The target is a blue (type 1) copper domain-containing protein from Roseisolibacter.

Target sequence: MLLAPLALVAACGGGDKGTQEPPSTTAVLVDTLFTFPSQWSSPQLTLKAGGTVVFMFEGGIAHNAIFRLNPGNPPLAGAPADIPPTVNAVVRRTFATVGTFPVNCTIHPGMVSEVVVVP

Starting minibinder: MEKLSRKEFRKRFKKYAKIARKQGKDPKDESFEILRQIYKQGLIKNDEQIDATLIRLLRLLSQ

Predicted complex (target, then binder):
């Protein structure tokens, strides 16, 4: 109850009490709504630790996501579970650990983004 | 050039939610921030289809 996320509702405007806007607790990554070859909608997201990325697989083509550049490497410390090949669905992943995590679709070469998790 | 404010987008979201409910979905309030980020970040490239696209995405989120 204490955290009735006042900061979420009271976004800072000019002339307010000087409250700083916190890092986002929710971010969205969408596959290729309008582009070819397949791409994520943004090359980089910034997210508060503990926040959630909403992956929207809307483009009608299957994509996976691993959170490392090389599938042969072990998972990065703190990375969420891989997303298996998915189409026409929404998948959520929580990033609890501060760090930088690639978002790599291994089905489509070069379809890479990253999540920058900050405190 | 100018994007809707958070308050203005809330009014638009209420209309989207009403449409989704008429189609048998149960849109959740938590979807507001998701749709707002999609809108604010310019992820919908076709300006003429912004409303239709956001309604479709809300239905996808509301399954």
């Amino acid at each position: 109850m204490l955290l009735a996320p006042l900061a979420l509702v009271a976004a800072c405007g000019g002339g307010d009490k000087g409250t700083q806007e916190p890092p986002s607790t929710t971010a969205v990554l969408v596959d290729t709504l309008f582009t070819f070859p397949s791409q994520w909608s943004s090359p980089q997201l910034t997210l508060k630790a503990g926040g959630t990325v909403v992956f929207m697989f809307e483009g009608g083509i299957a994509h996976n996501a691993i959170f490392r550049l090389n599938p042969g490497n072990p998972p990065l410390a703190g990375a969420p579970a891989d997303i298996p090949p998915t189409v026409n669905a929404v998948v959520r992943r929580t990033f609890a650990t501060v760090g930088t995590f690639p978002v790599n679709c291994t089905i489509h070469p070069g379809m890479v983004s990253e999540v920058v998790v900050v405190p | 050039m100018e994007k809707l404010s958070r308050k203005e987008f809330r009014k638009r979201f209420k209309k989207y939610a009403k449409i989704a409910r008429k189609q048998g979905k149960d849109p959740k309030d938590e979807s507001f921030e998701i749709l707002r980020q999609i809108y604010k970040q310019g992820l919908i490239k076709n300006d003429e289809q912004i409303d239709a696209t956001l309604i479709r995405l809300l239905r996808l989120l509301s399954q």

All structures and outcomes here are computed predictions, with no experiment to confirm them.

What does L61E do in the binder's third helix? The starting design has no reliable placement on the target, so Leu61 has no known partners. The mutation is computed to be unfavorable. The variant cannot be placed either, leaving no contacts to explain why.

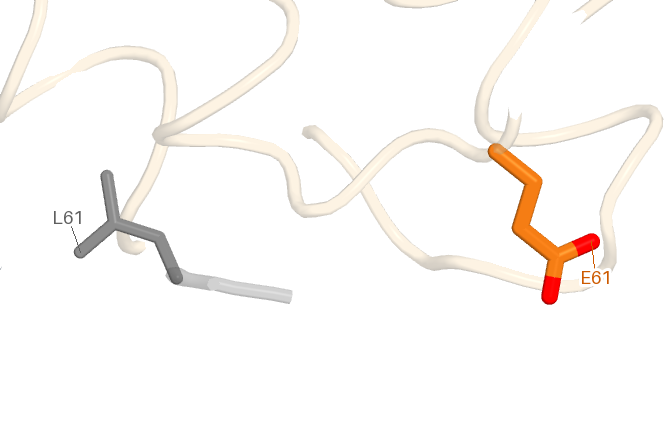
L61E, with no target residue near enough to draw; close-ups show old side chains in gray, new ones in orange and target residues in blue. Here and below, any dashes link polar atoms that lie close in one sampled model; only those that persist from model to model count as bonds in the text.

How about R56Y and L57A, in the same helix? The partners of Arg56 and Leu57 are likewise unknown. The pair is computed to be unfavorable, and the placement stays uncertain. Losing either the positive charge or the leucine's bulk could be responsible.

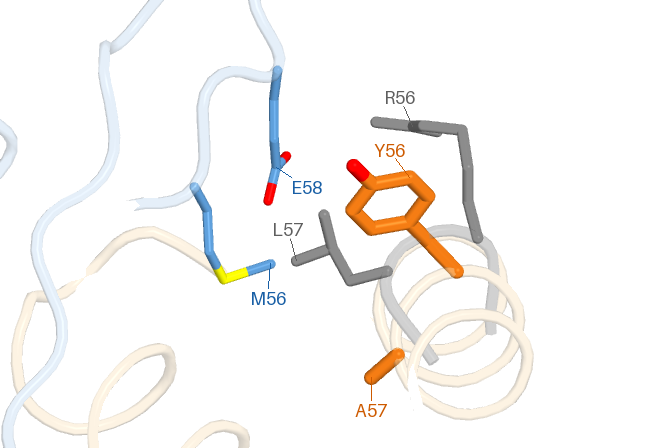
R56Y and L57A beside target Met56 and Glu58.

What happens with R56Y alone? Replacing only the arginine is also computed to be unfavorable. There is still no dependable pose, but the position may prefer a flexible, charged side chain to an aromatic ring.

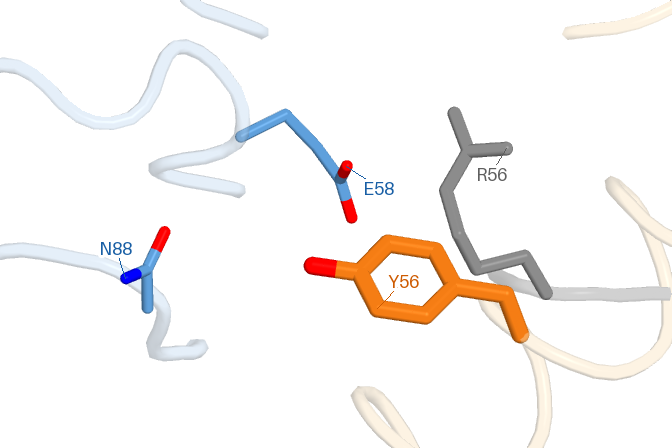
R56Y with target Glu58 and Asn88.

What about R12K in the first helix, with K25Y in the following loop? Neither original residue has known contacts. This variant is computed to be favorable and becomes the baseline. The binder now takes a defined position, yet neither new residue steadily touches the target, so the benefit may come through the binder's own fold.

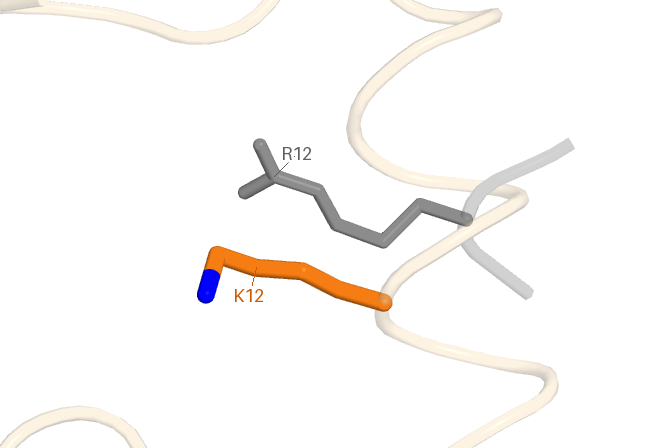
R12K, with no target residue close by.

How does the third helix respond to T53I, R56M and L61F? In the baseline, Thr53 rests on target Phe34, Arg56 forms a salt bridge with target Glu58, and Leu61 lies against target Met56 and Val90. The trio is computed to be strongly unfavorable, and the pose becomes uncertain. Methionine cannot keep the salt bridge, though either of the other mutations may also contribute.

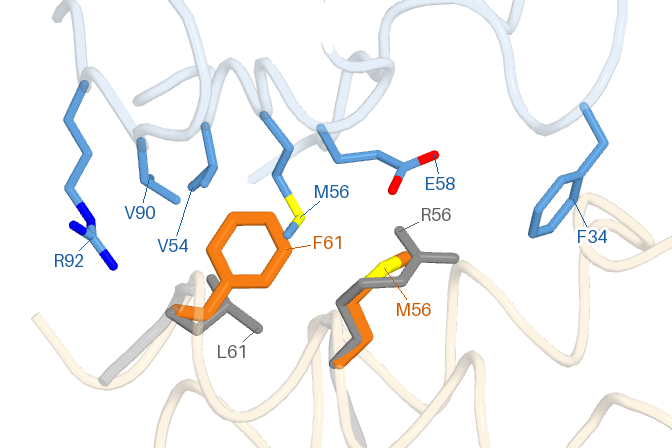
L61F and R56M near target Met56, Glu58 and Val90.

What does L43K do in the loop after the second helix? Leu43 sits against target Leu33 and Ser41. The mutation is computed to be strongly favorable and is carried forward. Lys43 still touches target Ser41 and adds a hydrogen bond to target Gln39. Binder Gln41 now hydrogen-bonds to the target's Ser41 and Val28 backbone, while binder Thr53 leaves target Phe34. Lysine's polar tip may help settle the binder against this polar patch.

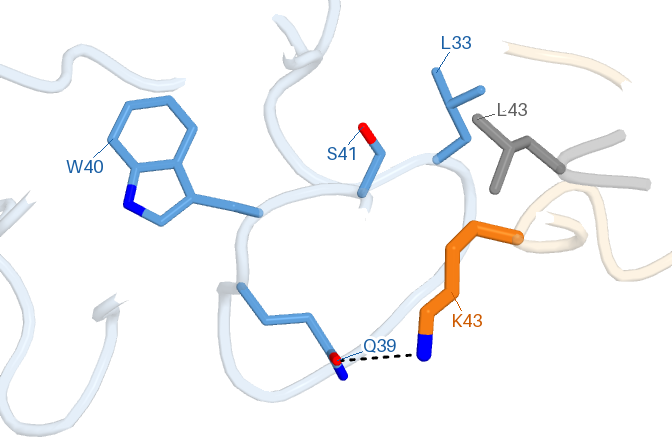
L43K among target Leu33, Gln39, Trp40 and Ser41.

What if K43L is combined with L61E? Lys43 contacts target Gln39 and Ser41, and Leu61 covers target Met56 and Val90. The combination is computed to be strongly unfavorable, with no reliable placement. Undoing the previous gain is a plausible cause, but the glutamate's share cannot be separated.

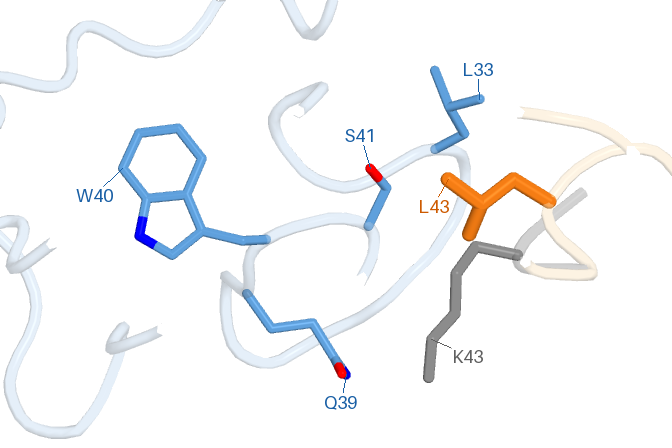
K43L with target Leu33, Gln39, Trp40 and Ser41.

How do R56K, R59K and L61E fare together? Arg56 pairs with target Glu58, Arg59 has no steady partner, and Leu61 touches target Met56 and Val90. Computed to be strongly favorable, this variant becomes the baseline.

Lys56 keeps the salt bridge, adds a hydrogen bond to the backbone of target Glu58 and leans on target Met56. Glu61 stays against target Val90 and forms a salt bridge with target Arg92. In the second helix, Glu30 and Arg36 gain salt bridges to target Arg92 and Glu21, respectively, while Gln37 trades hydrogen bonds with the target's Thr26 and Val28 backbone for one with its Ser24. Better charge pairing is a likely reason, although no single mutation can take the credit. Since L61E was unfavorable alone, its value seems to depend on the surrounding sequence.

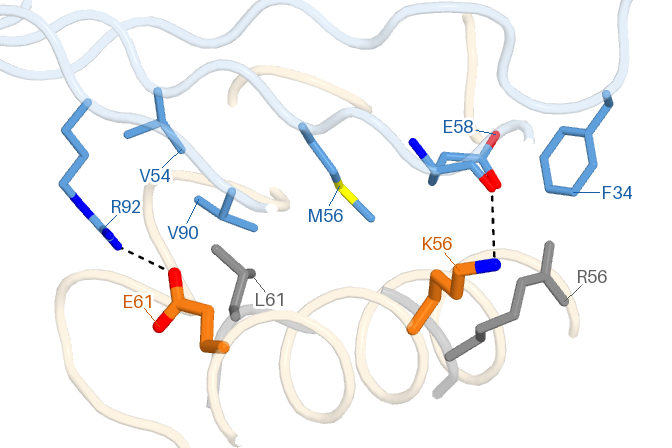
L61E and R56K facing target Met56, Glu58, Val90 and Arg92.

What comes of K7L, E30D and Q41M? Lys7 has no steady contact, Glu30 pairs with target Arg92, and Gln41 hydrogen-bonds to target Val28 and Ser41. The set is computed to be unfavorable. Asp30 preserves the salt bridge, but Met41 only rests against those two partners, and binder Lys43 loses target Ser41. The missing glutamine hydrogen bonds are the likeliest cost.

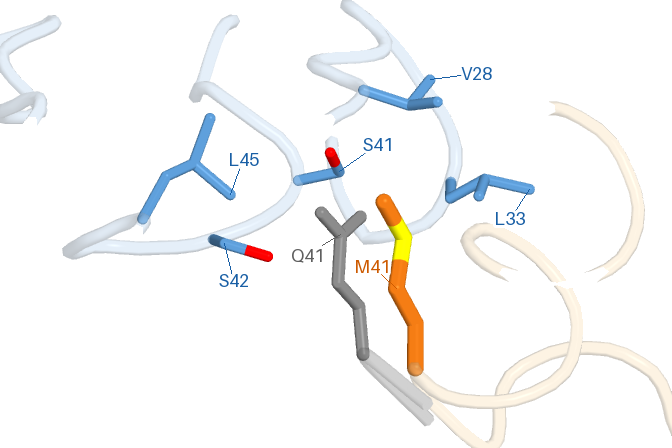
Q41M near target Val28, Ser41 and Ser42.

What about K3G with K43L? Lys3 has no regular partner, while Lys43 lies against target Ser41. This variant is computed to be strongly unfavorable and cannot be placed reliably. Glycine's flexibility, the loss of two positive charges, or both could be involved.

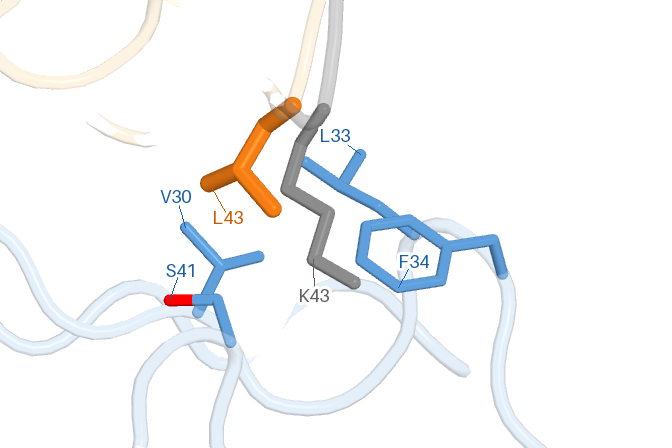
K43L beside target Val30, Leu33, Phe34 and Ser41.

Does P27A change anything? Pro27 sits in the loop before the second helix, without lasting target contact. The mutation is computed to be about neutral, and the baseline stays. Ala27 also finds no partner, and the loop apparently manages without proline's rigidity.

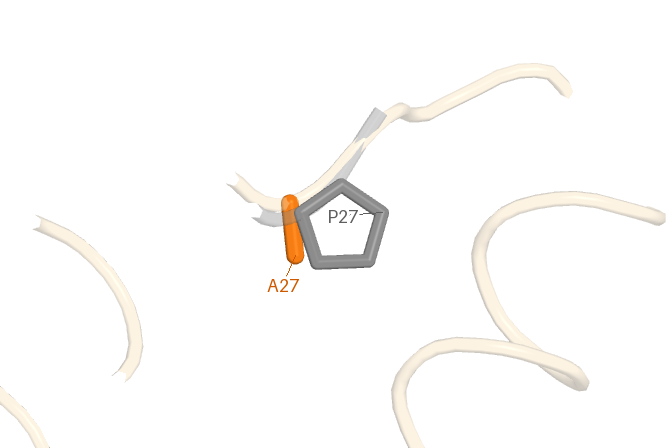
P27A, with no target residue within drawing range.

What does Q63R do at the binder's tail? Gln63 hydrogen-bonds to the backbone of target Asn88. The swap is computed to be unfavorable. Arg63 only grazes that residue, suggesting that the longer side chain fits the bond's geometry poorly. Binder Gln37 regains its bond to the backbone of target Thr26, evidently without making up the difference.

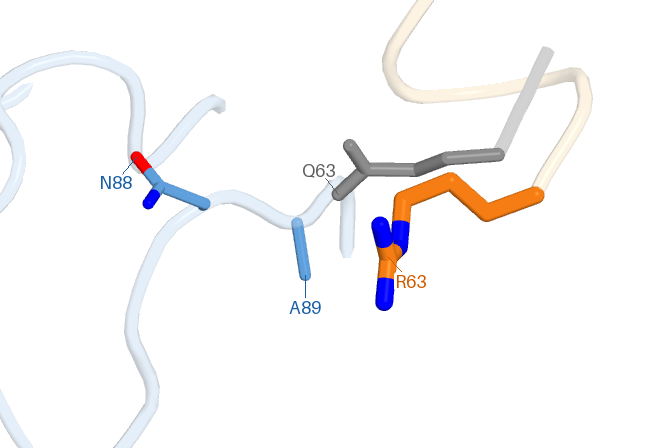
Q63R next to target Asn88 and Ala89.

How do S5N and I34F play out? Ser5 has no steady contact, whereas Ile34, in the second helix, nestles against target Val28 and Val54. The pair is computed to be strongly unfavorable, and the defined pose is lost. A phenyl ring may be too bulky for these strand valines, though I34F is not tested alone.

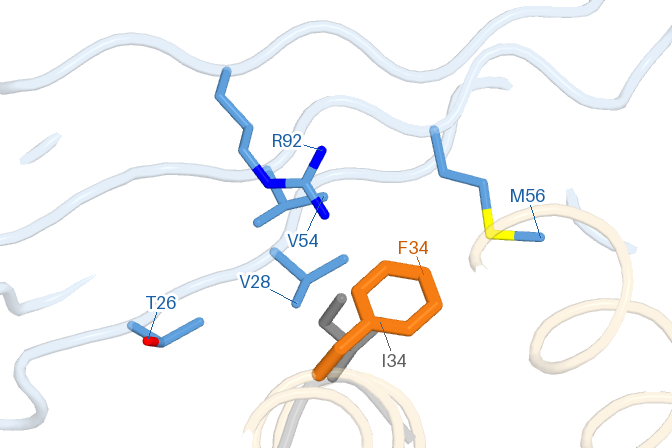
I34F near target Val28, Val54 and Met56.

What about E2L, near the start of the chain? Glu2 has no consistent target partner. The change is computed to be roughly neutral and is not kept. Leu2 is similarly unengaged, which probably explains the result, although binder Gln37 again reaches the backbone of target Thr26.

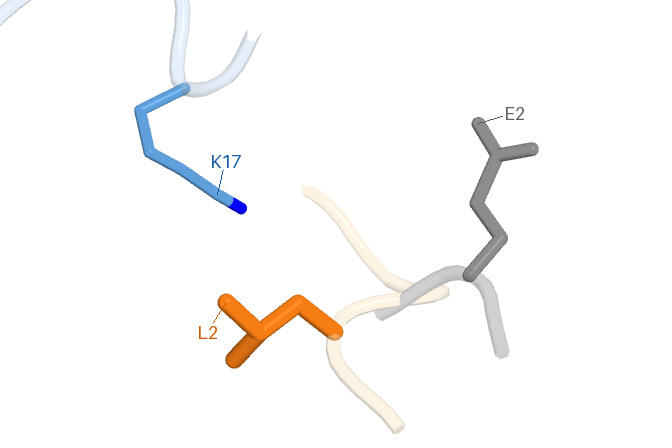
E2L with target Lys17.

What happens when K43L comes with S5T? Lys43 touches target Ser41, and Ser5 has no stable partner. The variant is computed to be about neutral, leaving the baseline in place. Thr5 makes no steady contact, while Leu43 settles on target Val30. This hydrophobic contact may compensate for the lost one, so lysine is not indispensable in every setting.

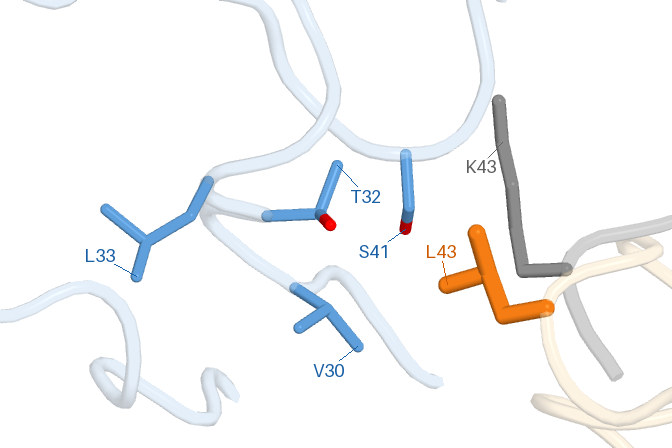
K43L among target Val30, Thr32, Leu33 and Ser41.

How does the third helix take L57E? Leu57 lies against target Met56. The mutation is computed to be strongly unfavorable, and the placement becomes uncertain. The probable cause is the cost of stripping water from a charged group to set it against a nonpolar methionine, perhaps with added repulsion from target Glu58.

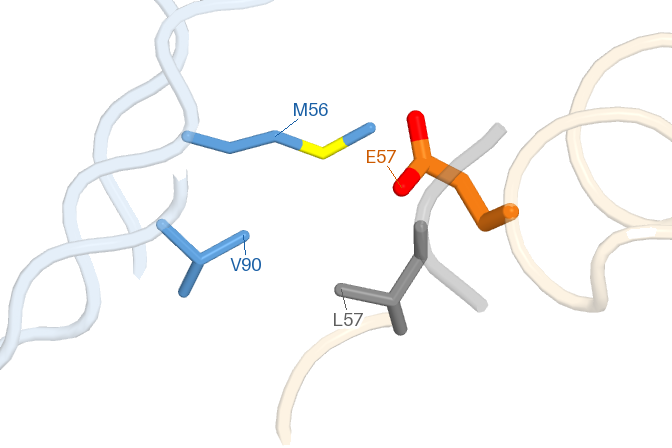
L57E beside target Met56 and Val90.

Do F13Y and D47E make a difference? Phe13 in the first helix and Asp47 in the third both lack steady target contacts. Together the mutations are computed to be essentially neutral, and neither is retained. The new residues also stay off the target, and such conservative swaps probably leave the fold intact.

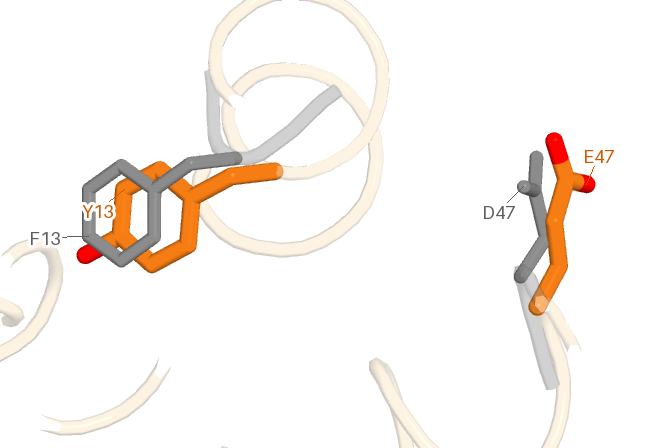
F13Y and D47E, with no target residue nearby.

What follows from E2Q, E30F and L57A? Glu2 has no regular partner, Glu30 pairs with target Arg92, and Leu57 touches target Met56. The result is computed to be strongly unfavorable, with no trustworthy pose. Phenylalanine cannot form the salt bridge and alanine offers less hydrophobic surface, so either loss could matter.

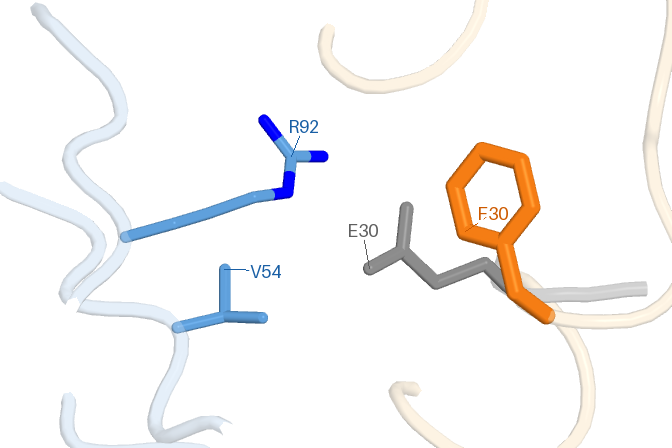
E30F near target Val54 and Arg92.

And K43L with K56Y? Lys43 rests on target Ser41, while Lys56 engages target Met56 and Glu58. This pair is computed to be strongly unfavorable and leaves the placement unresolved. Both mutations may contribute, but the result fits the earlier variants that removed the positive charge at binder position 56.

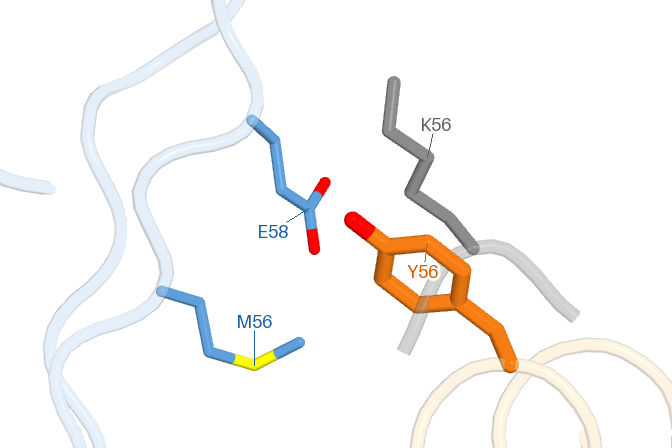
K56Y with target Met56 and Glu58.

The best design overall carries R12K, K25Y, L43K, R56K, R59K and L61E. It is computed to be far more favorable than the start and has a confidently predicted interface.

Final sequence: MEKLSRKEFRKKFKKYAKIARKQGYDPKDESFEILRQIYKQGKIKNDEQIDATLIKLLKLESQ

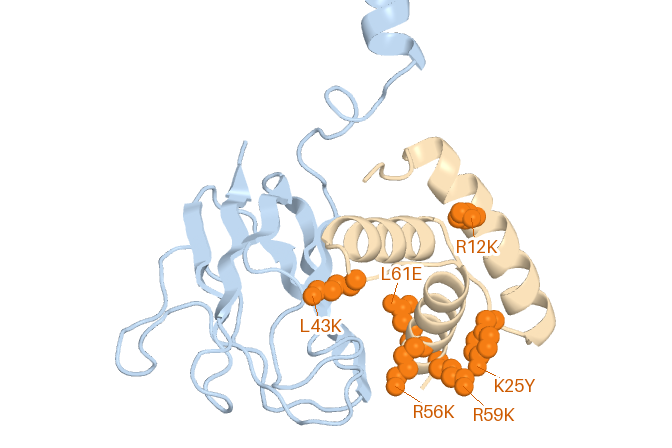
The final complex, with the target in pale blue, the binder in pale orange and side chains that differ from the start as orange spheres.

The predictions favor a binder whose second and third helices lay aliphatic side chains on the target's strands. Binder Ile34 and Ile38 cover the target's Val28, Val30 and Val54, while binder Leu57 and Leu60 together cover its Met56 and Val90.

Around this core, they favor matched charges and hydrogen bonds. That means lysine at binder position 56 for target Glu58, and acidic residues at 30 and, in the final sequence context, 61 for target Arg92. Glutamines at binder positions 41 and 63 reach the target's backbone. Lysine is the safer choice at 43, although leucine is tolerated in one variant.

The predictions argue against glutamate at binder position 57, tyrosine at 56 and arginine at 63. Aromatic rings at 30 or 34 and methionine at 41 also look risky, though that evidence comes only from combined mutations.